# Fitting a helical minibinder to a ChaN domain

How can a small protein cover greasy patches on a surface while also satisfying the charges around them? That is the problem posed by this site on a haem-binding uptake Tiki superfamily ChaN domain-containing protein from Pseudomonadota. Alanine, valine and methionine side chains lie close to arginines, histidines and acidic loops, so both shape and polarity need attention.

Target sequence: MNRFVACIAMAALTAGCASTGPSADALSQRFPNQTYVLLGEVHDNAAGQRQRLQALTQAVEAGWRPAIAMEQFDRERQGDIDRARRERPGDADYVIAQATGPKSGWNWALYQPVVSLALQYDLPLLAANLSRADAAKIVRGGLGQVFAPQQQAELKLDKPLPADLVALQTATLDAGHCGNFPKAMLPGMLDAQAARDAVMAQIMKAHGDRGVVLIAGNGHVRRDIGVPRWLDRADRDDVRVLSVGYAESEVNDKAFDVLVRVPAVDRPDPCTDAVMKK

The starting binder has 64 residues and reaches the site with two helices: SSSEEFERSTRLMFELIRIAEELEENGDDSEAAKERFDRLMEEYFFLKDRWMEQVKEARARRRR

Predicted structure:
Amino acid sequence: MNRFVACIAMAALTAGCASTGPSADALSQRFPNQTYVLLGEVHDNAAGQRQRLQALTQAVEAGWRPAIAMEQFDRERQGDIDRARRERPGDADYVIAQATGPKSGWNWALYQPVVSLALQYDLPLLAANLSRADAAKIVRGGLGQVFAPQQQAELKLDKPLPADLVALQTATLDAGHCGNFPKAMLPGMLDAQAARDAVMAQIMKAHGDRGVVLIAGNGHVRRDIGVPRWLDRADRDDVRVLSVGYAESEVNDKAFDVLVRVPAVDRPDPCTDAVMKK
Amino acid sequence: SSSEEFERSTRLMFELIRIAEELEENGDDSEAAKERFDRLMEEYFFLKDRWMEQVKEARARRRR
């Protein structure tokens, strides 16, 4: 029985009955009509990642052949992905082992099925992330530590960040630090976040004719602060973007075209713990 | 745990500020200080990716 009626009747507020929003089938039918599909996540939420995988898999099984761009691979490791696929076609664990390091920090059990899907259907698998090492250099010394002036212009990082983007990202950083993000670190952090989103967008644009799906955290998927701001979207008919959030709450629902609400992971709130500690 | 990671990320942020001030005062001439900044900042990004989203989701669930 797929209906949530019995679940709602028996599920307490603490458990959450199920995800809410469009079904995986309904979402999957929209993907082939898009130039760019951005599918978000809360990184440790397995239920959300399973639903995202279901929607993606259904679209690919129905004939959609996108490139798959993943935040979970650093862009300089693209050659390792490509070599691993030549050496062991269809071996997702081998691709991950060759293209990531021991300190990648990702729970690869959750992402391996996406890699497997790309290998099974011979889809391009794109390493989309600016590395933490490069992001750190940007925070210390600015965009020029990583990008030549010509590269900054190609990424559209050669101009001041829009004021509304600055305001929204600042609020996000502050919220993530219980209201105490150090102002001295803001300029560098804003540049690093913009650089990450700009790099992801650049990699996606290289495959626009085929169609691209991005697998990334909700912060990169949001239209107001994330990758969509860096895609070519000047209300032109040649670019269609679908932003799908997979989130534990509806607080940012208007930042996405579609919000899928997923059951929350049980974890402590460090801001409450910090307040309770003196 | 998220409490320990939050405390560690807070300590890292204050240490990073201290190093940045040191580099600014000394005209950016210590390669050891730059390397230490970059390593600590890299660790901060690792922790931020793990706990910052958790904090935002937990706070969002407390709102009406």

Every structure and binding outcome here comes from computation, and none from experiment. Each design is compared with the parent sequence, meaning the best design so far.

## Design 1: F6->M, F45->V, A60->F

The binder's F6 touches target C178 and P270, and its A60 touches target V251. Its F45 spreads over target R132, A135, A136, V139 and M189. If you try F6->M, F45->V and A60->F together, what do you anticipate?

Result: Essentially no change in predicted binding, so the parent stays. V45 reaches only target R132, M6 meets R267 and P270, and F60 remains on V251. New contacts from the binder's first helix may offset the losses.

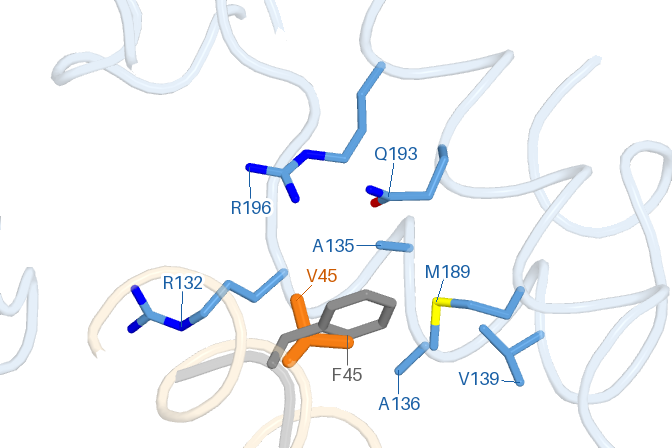
F45->V beside target R132, A135, A136, V139 and M189, with the old side chain gray, the new one orange and target residues blue. Dashes in these pictures mark polar contacts in a single prediction; the text goes by what most predictions agree on, which may be fewer bonds.

## Design 2: D38->Q, E42->Q, F45->H

Binder D38 forms a salt bridge with target R140, E42 lies against target R132 and A133, and F45 covers the patch around target A135. Are D38->Q, E42->Q and F45->H worth making?

Result: Probably not, as predicted binding falls sharply. The design has no reliable modelled placement, so its contacts are unknown. Removing acids near arginines and putting a polar ring on a greasy patch could both contribute.

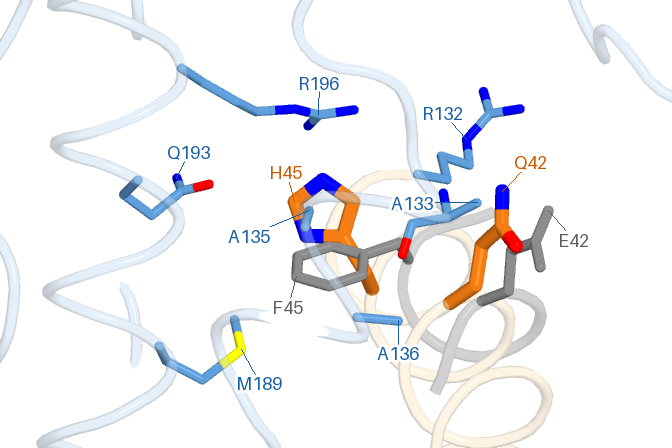
F45->H and E42->Q overlaid on the parent's pose, near target R132, A133, A136 and M189.

## Design 3: F37->Y, F45->A, K48->E

Binder F37 rests on target V139 and R140, while F45 and K48 both touch target M189. Do F37->Y, F45->A and K48->E reduce affinity?

Result: Yes, the predicted reduction is large. Y37 keeps target R140 but loses V139, A45 only grazes R132, and E48 lies against H177. Lost nonpolar coverage is a plausible cause, although the charge reversal may also matter.

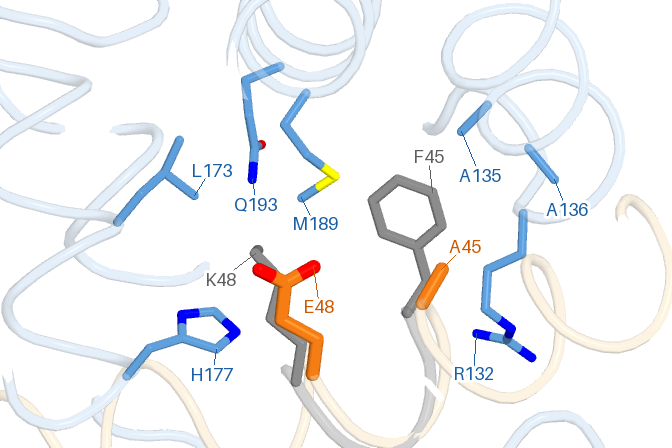
F45->A and K48->E with target R132, A135, H177 and M189.

## Design 4: K48->H

The binder's K48 leans on target M189. Is there any binding penalty from K48->H alone?

Result: None is predicted, and no bonus either, so the parent is kept. H48 merely brushes target L173, H177, M189 and Q193. The lysine's charge and its contact with M189 seem dispensable here.

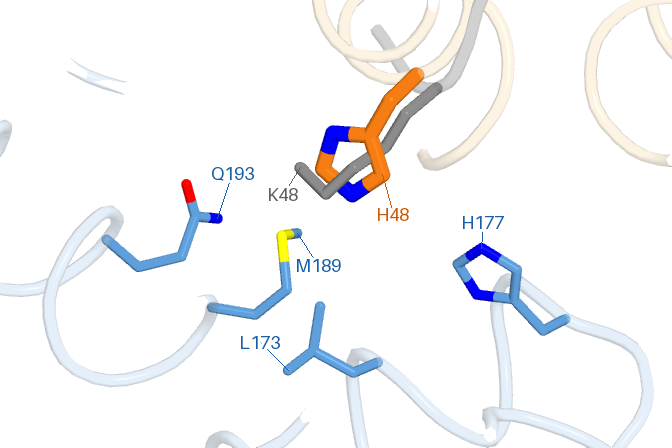
K48->H among target L173, H177, M189 and Q193.

## Design 5: M13->L, F45->Y, E57->Y

Binder M13 touches target P182 and M185, and F45 sits between target R132 and M189. Binder E57 contacts target V42 and hydrogen bonds to the backbone of E248 and S249. Would you call M13->L, F45->Y and E57->Y favourable or unfavourable?

Result: Unfavourable, by prediction. L13 adds target F181, Y45 hydrogen bonds to Q193, and Y57 to N218. However, the backbone bonds at position 57 disappear, as does the salt bridge from binder R61 to target E248. The new bonds may not repay those losses.

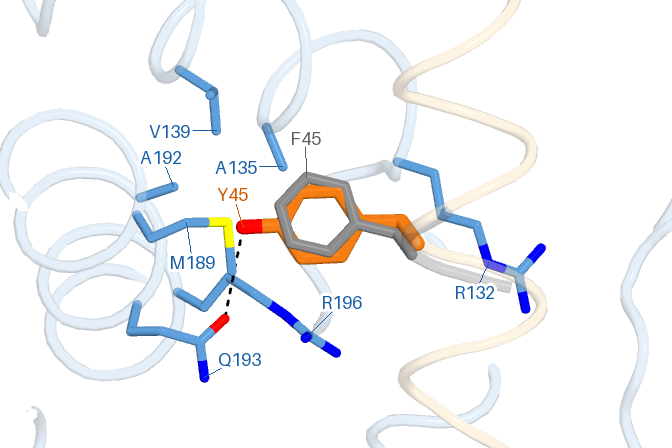
F45->Y with target R132, A135, V139, M189 and Q193.

## Design 6: Y44->K

Binder Y44 hydrogen bonds to target H177 and rests against M189. Does Y44->K weaken or strengthen the grip?

Result: Neither. The modelled grip is essentially unchanged, and the parent stands. K44 gives up target M189 but preserves the bond to H177, suggesting that an aromatic ring is optional here.

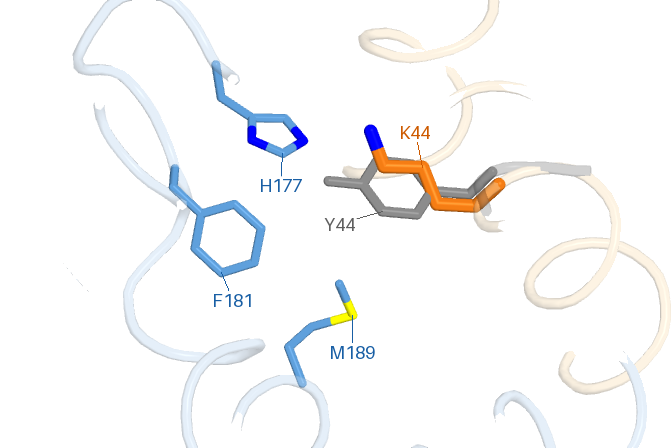
Y44->K near target H177, F181 and M189.

## Design 7: E42->F, K48->F, Q54->D

Binder E42 touches target R132 and A133, and K48 touches target M189. Binder Q54 hydrogen bonds to target D44 and lies along R267. What would you expect from E42->F, K48->F and Q54->D?

Result: A decline in predicted binding. F42 keeps the same neighbours, and F48 contacts target L173, H177, M189 and Q193. D54 gains a salt bridge with target R267 but also sits near the acidic D44. That repulsion, or the loss of an acid beside R132, may outweigh the added packing.

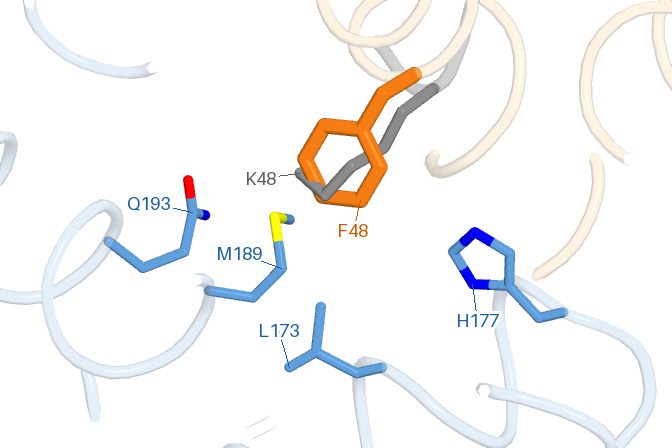
K48->F against target L173, H177, M189 and Q193.

## Design 8: F45->L, F46->M, K56->L

Binder F45 covers the target patch that includes A135 and V139. Binder F46 meets target G105 and R132, and K56 meets T172 and A175. Is it worth trying F45->L, F46->M and K56->L?

Result: Probably, yes. A large gain in binding is predicted, and this becomes the parent sequence. L45 retains target R132, A135, A136 and M189, M46 keeps G105 and R132, and L56 lies on A175 and G176. Elsewhere, binder L23, F37 and D38 pick up target R140, M185 and K137, respectively. Nonaromatic, greasy side chains may let the helix seat better, but no single mutation can claim the credit.

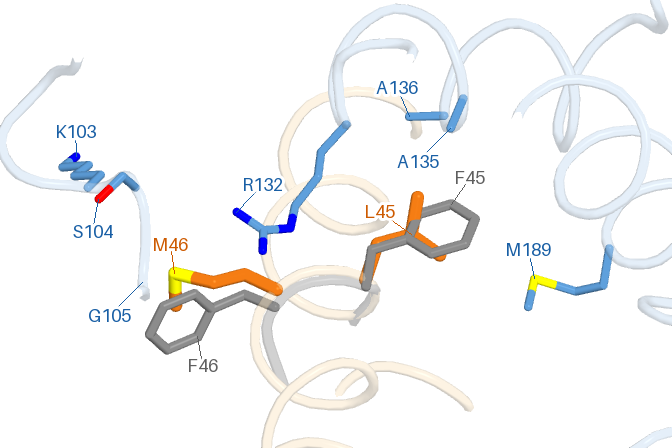
F45->L and F46->M with target G105, R132, A135, A136 and M189.

## Design 9: R62->G

In the new parent, binder R62 touches target T272 and forms a salt bridge with D269. Does R62->G reduce affinity?

Result: No, predicted affinity stays about where it was, and the parent is retained. G62 makes no lasting contact with the target. A salt bridge so near the binder's end may be too exposed to contribute much.

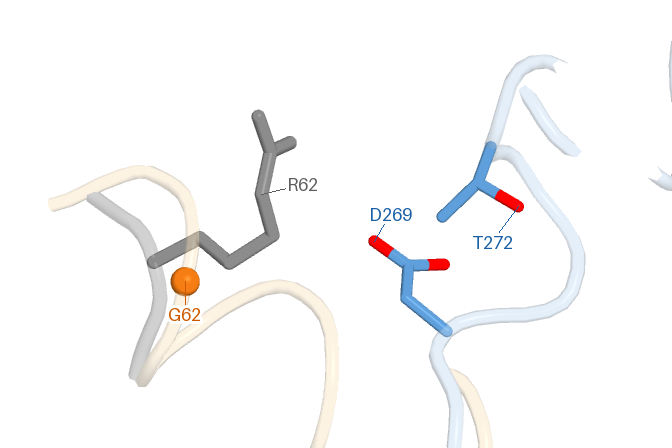
R62->G near target D269 and T272.

## Design 10: F37->W, R50->N, Q54->W

Binder F37 contacts target V139, R140 and M185. Binder R50 hydrogen bonds to the backbone of target G105, and Q54 bonds to target D44. Do F37->W, R50->N and Q54->W carry a penalty?

Result: Yes, a heavy one is predicted. W37 keeps the same partners, N50 scarcely reaches target H43 and G105, and W54 lies on R267 and P270. Both hydrogen bonds are gone, but other designs lose one or the other harmlessly, so the bulk of the tryptophans is a reasonable suspect.

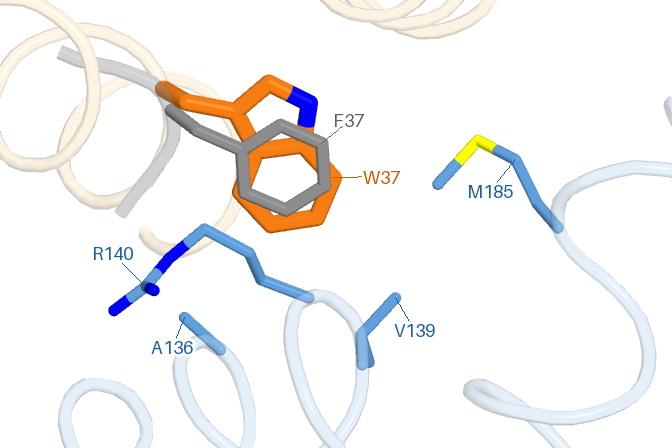
F37->W beside target A136, V139, R140 and M185.

## Design 11: E7->R

Binder E7, on the first helix, touches target V275. Is the charge reversal E7->R favourable or unfavourable?

Result: Neither. It looks neutral in the prediction and is not carried forward. R7 still touches target V275, a nonpolar neighbour that presumably cares little about the sign of the charge.

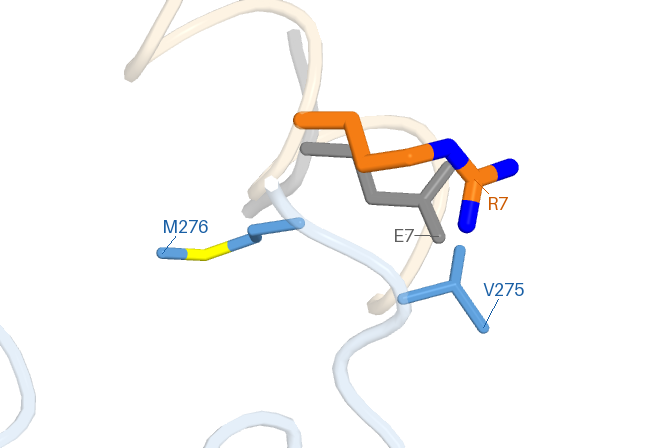
E7->R next to target V275 and M276.

## Design 12: Q54->A

Binder Q54 lies against target D44 and R267, hydrogen bonding to the aspartate. Does Q54->A weaken or strengthen the binder's hold?

Result: It strengthens the predicted hold, and this design becomes the parent sequence. A54 loses the hydrogen bond but still touches target R267. Binder F6 now reaches target R267 and P268, and E7 reaches P268. A small side chain may give this target loop room to settle, which also fits the declines in designs carrying D54 or W54.

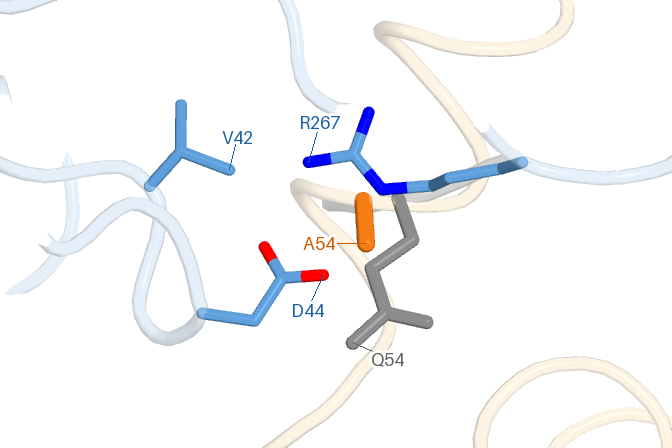
Q54->A with target V42, D44 and R267.

## Design 13: M41->Y

Binder M41 nestles against target A136 and V139. If you try M41->Y, what outcome do you anticipate?

Result: A steep decline in predicted binding, so the parent stays. Y41 keeps both neighbours and adds target M185, while binder K48 and R50 lose their hydrogen bonds to target Q193 and G105. A rigid ring with a polar tip probably fits this greasy spot less well than flexible methionine does.

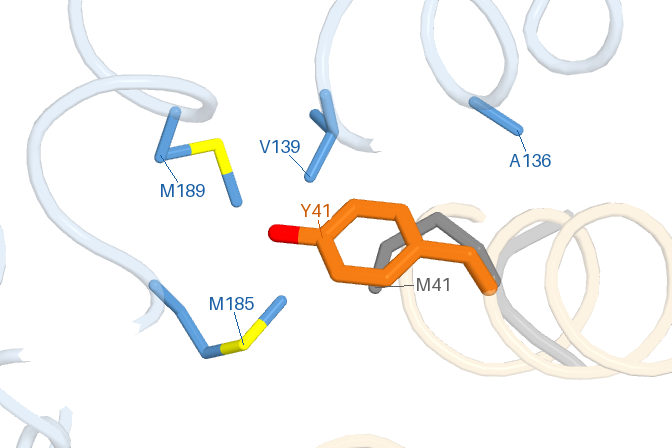
M41->Y against target A136, V139, M185 and M189.

## Design 14: L45->F, R59->I, R63->I

Binder L45 touches target R132, A135, A136 and M189. Binder R59 contacts target C178 and C271 and hydrogen bonds to the backbone of A175, while R63 has no stable partner. Are L45->F, R59->I and R63->I worthwhile?

Result: Probably not, since binding is predicted to fall a long way. F45 regains target V139, I59 keeps only C271, and I63 remains unengaged. The outcome fits a preference for leucine at 45, but losing the arginine's backbone bond could explain it too.

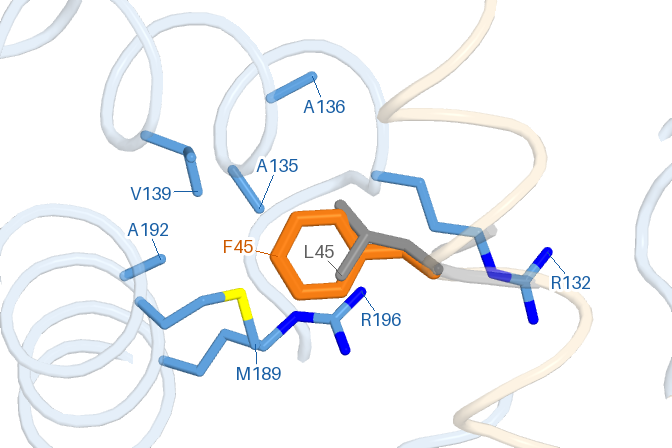
L45->F with target R132, A135, A136, V139 and M189.

## What this target wants from a binder

The best design overall is Design 12, which carries F45->L, F46->M, Q54->A and K56->L. It is predicted to bind far better than the start, with a confidently modelled interface.

Its sequence: SSSEEFERSTRLMFELIRIAEELEENGDDSEAAKERFDRLMEEYLMLKDRWMEAVLEARARRRR

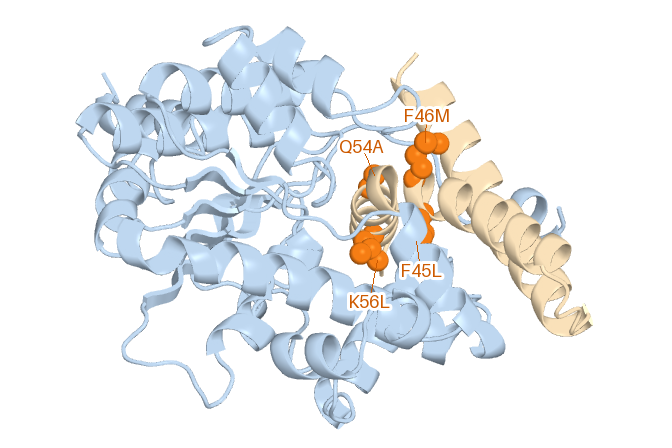
The final complex, with the target pale blue, the binder pale orange and side chains that differ from the start as orange spheres.

The binder's second helix carries most of the interface. The predictions favor a nonpolar face of F37, M41 and L45 over target A135, A136, V139, M185 and M189. They also favor M46 near target G105 and L56 on A175 and G176, although these are tested only together with L45. At binder position 54, beside target R267, they favor a small alanine.

Around this face, the best model keeps binder D38 paired with target R140, and D49 with R132 and R196. Binder E57 and R59 hydrogen bond to the target backbone. None of these is tested alone, so retaining them is the cautious choice. Binder positions 7, 44, 48 and 62 each tolerate the single mutation tried.

The predictions argue against tyrosine at binder position 41 and, less directly, against alanine or polar rings at 45, tryptophan at 37 or 54, and an acid at 54. Throughout, they appear to reward a side chain that fits its space over one that simply touches more of the target.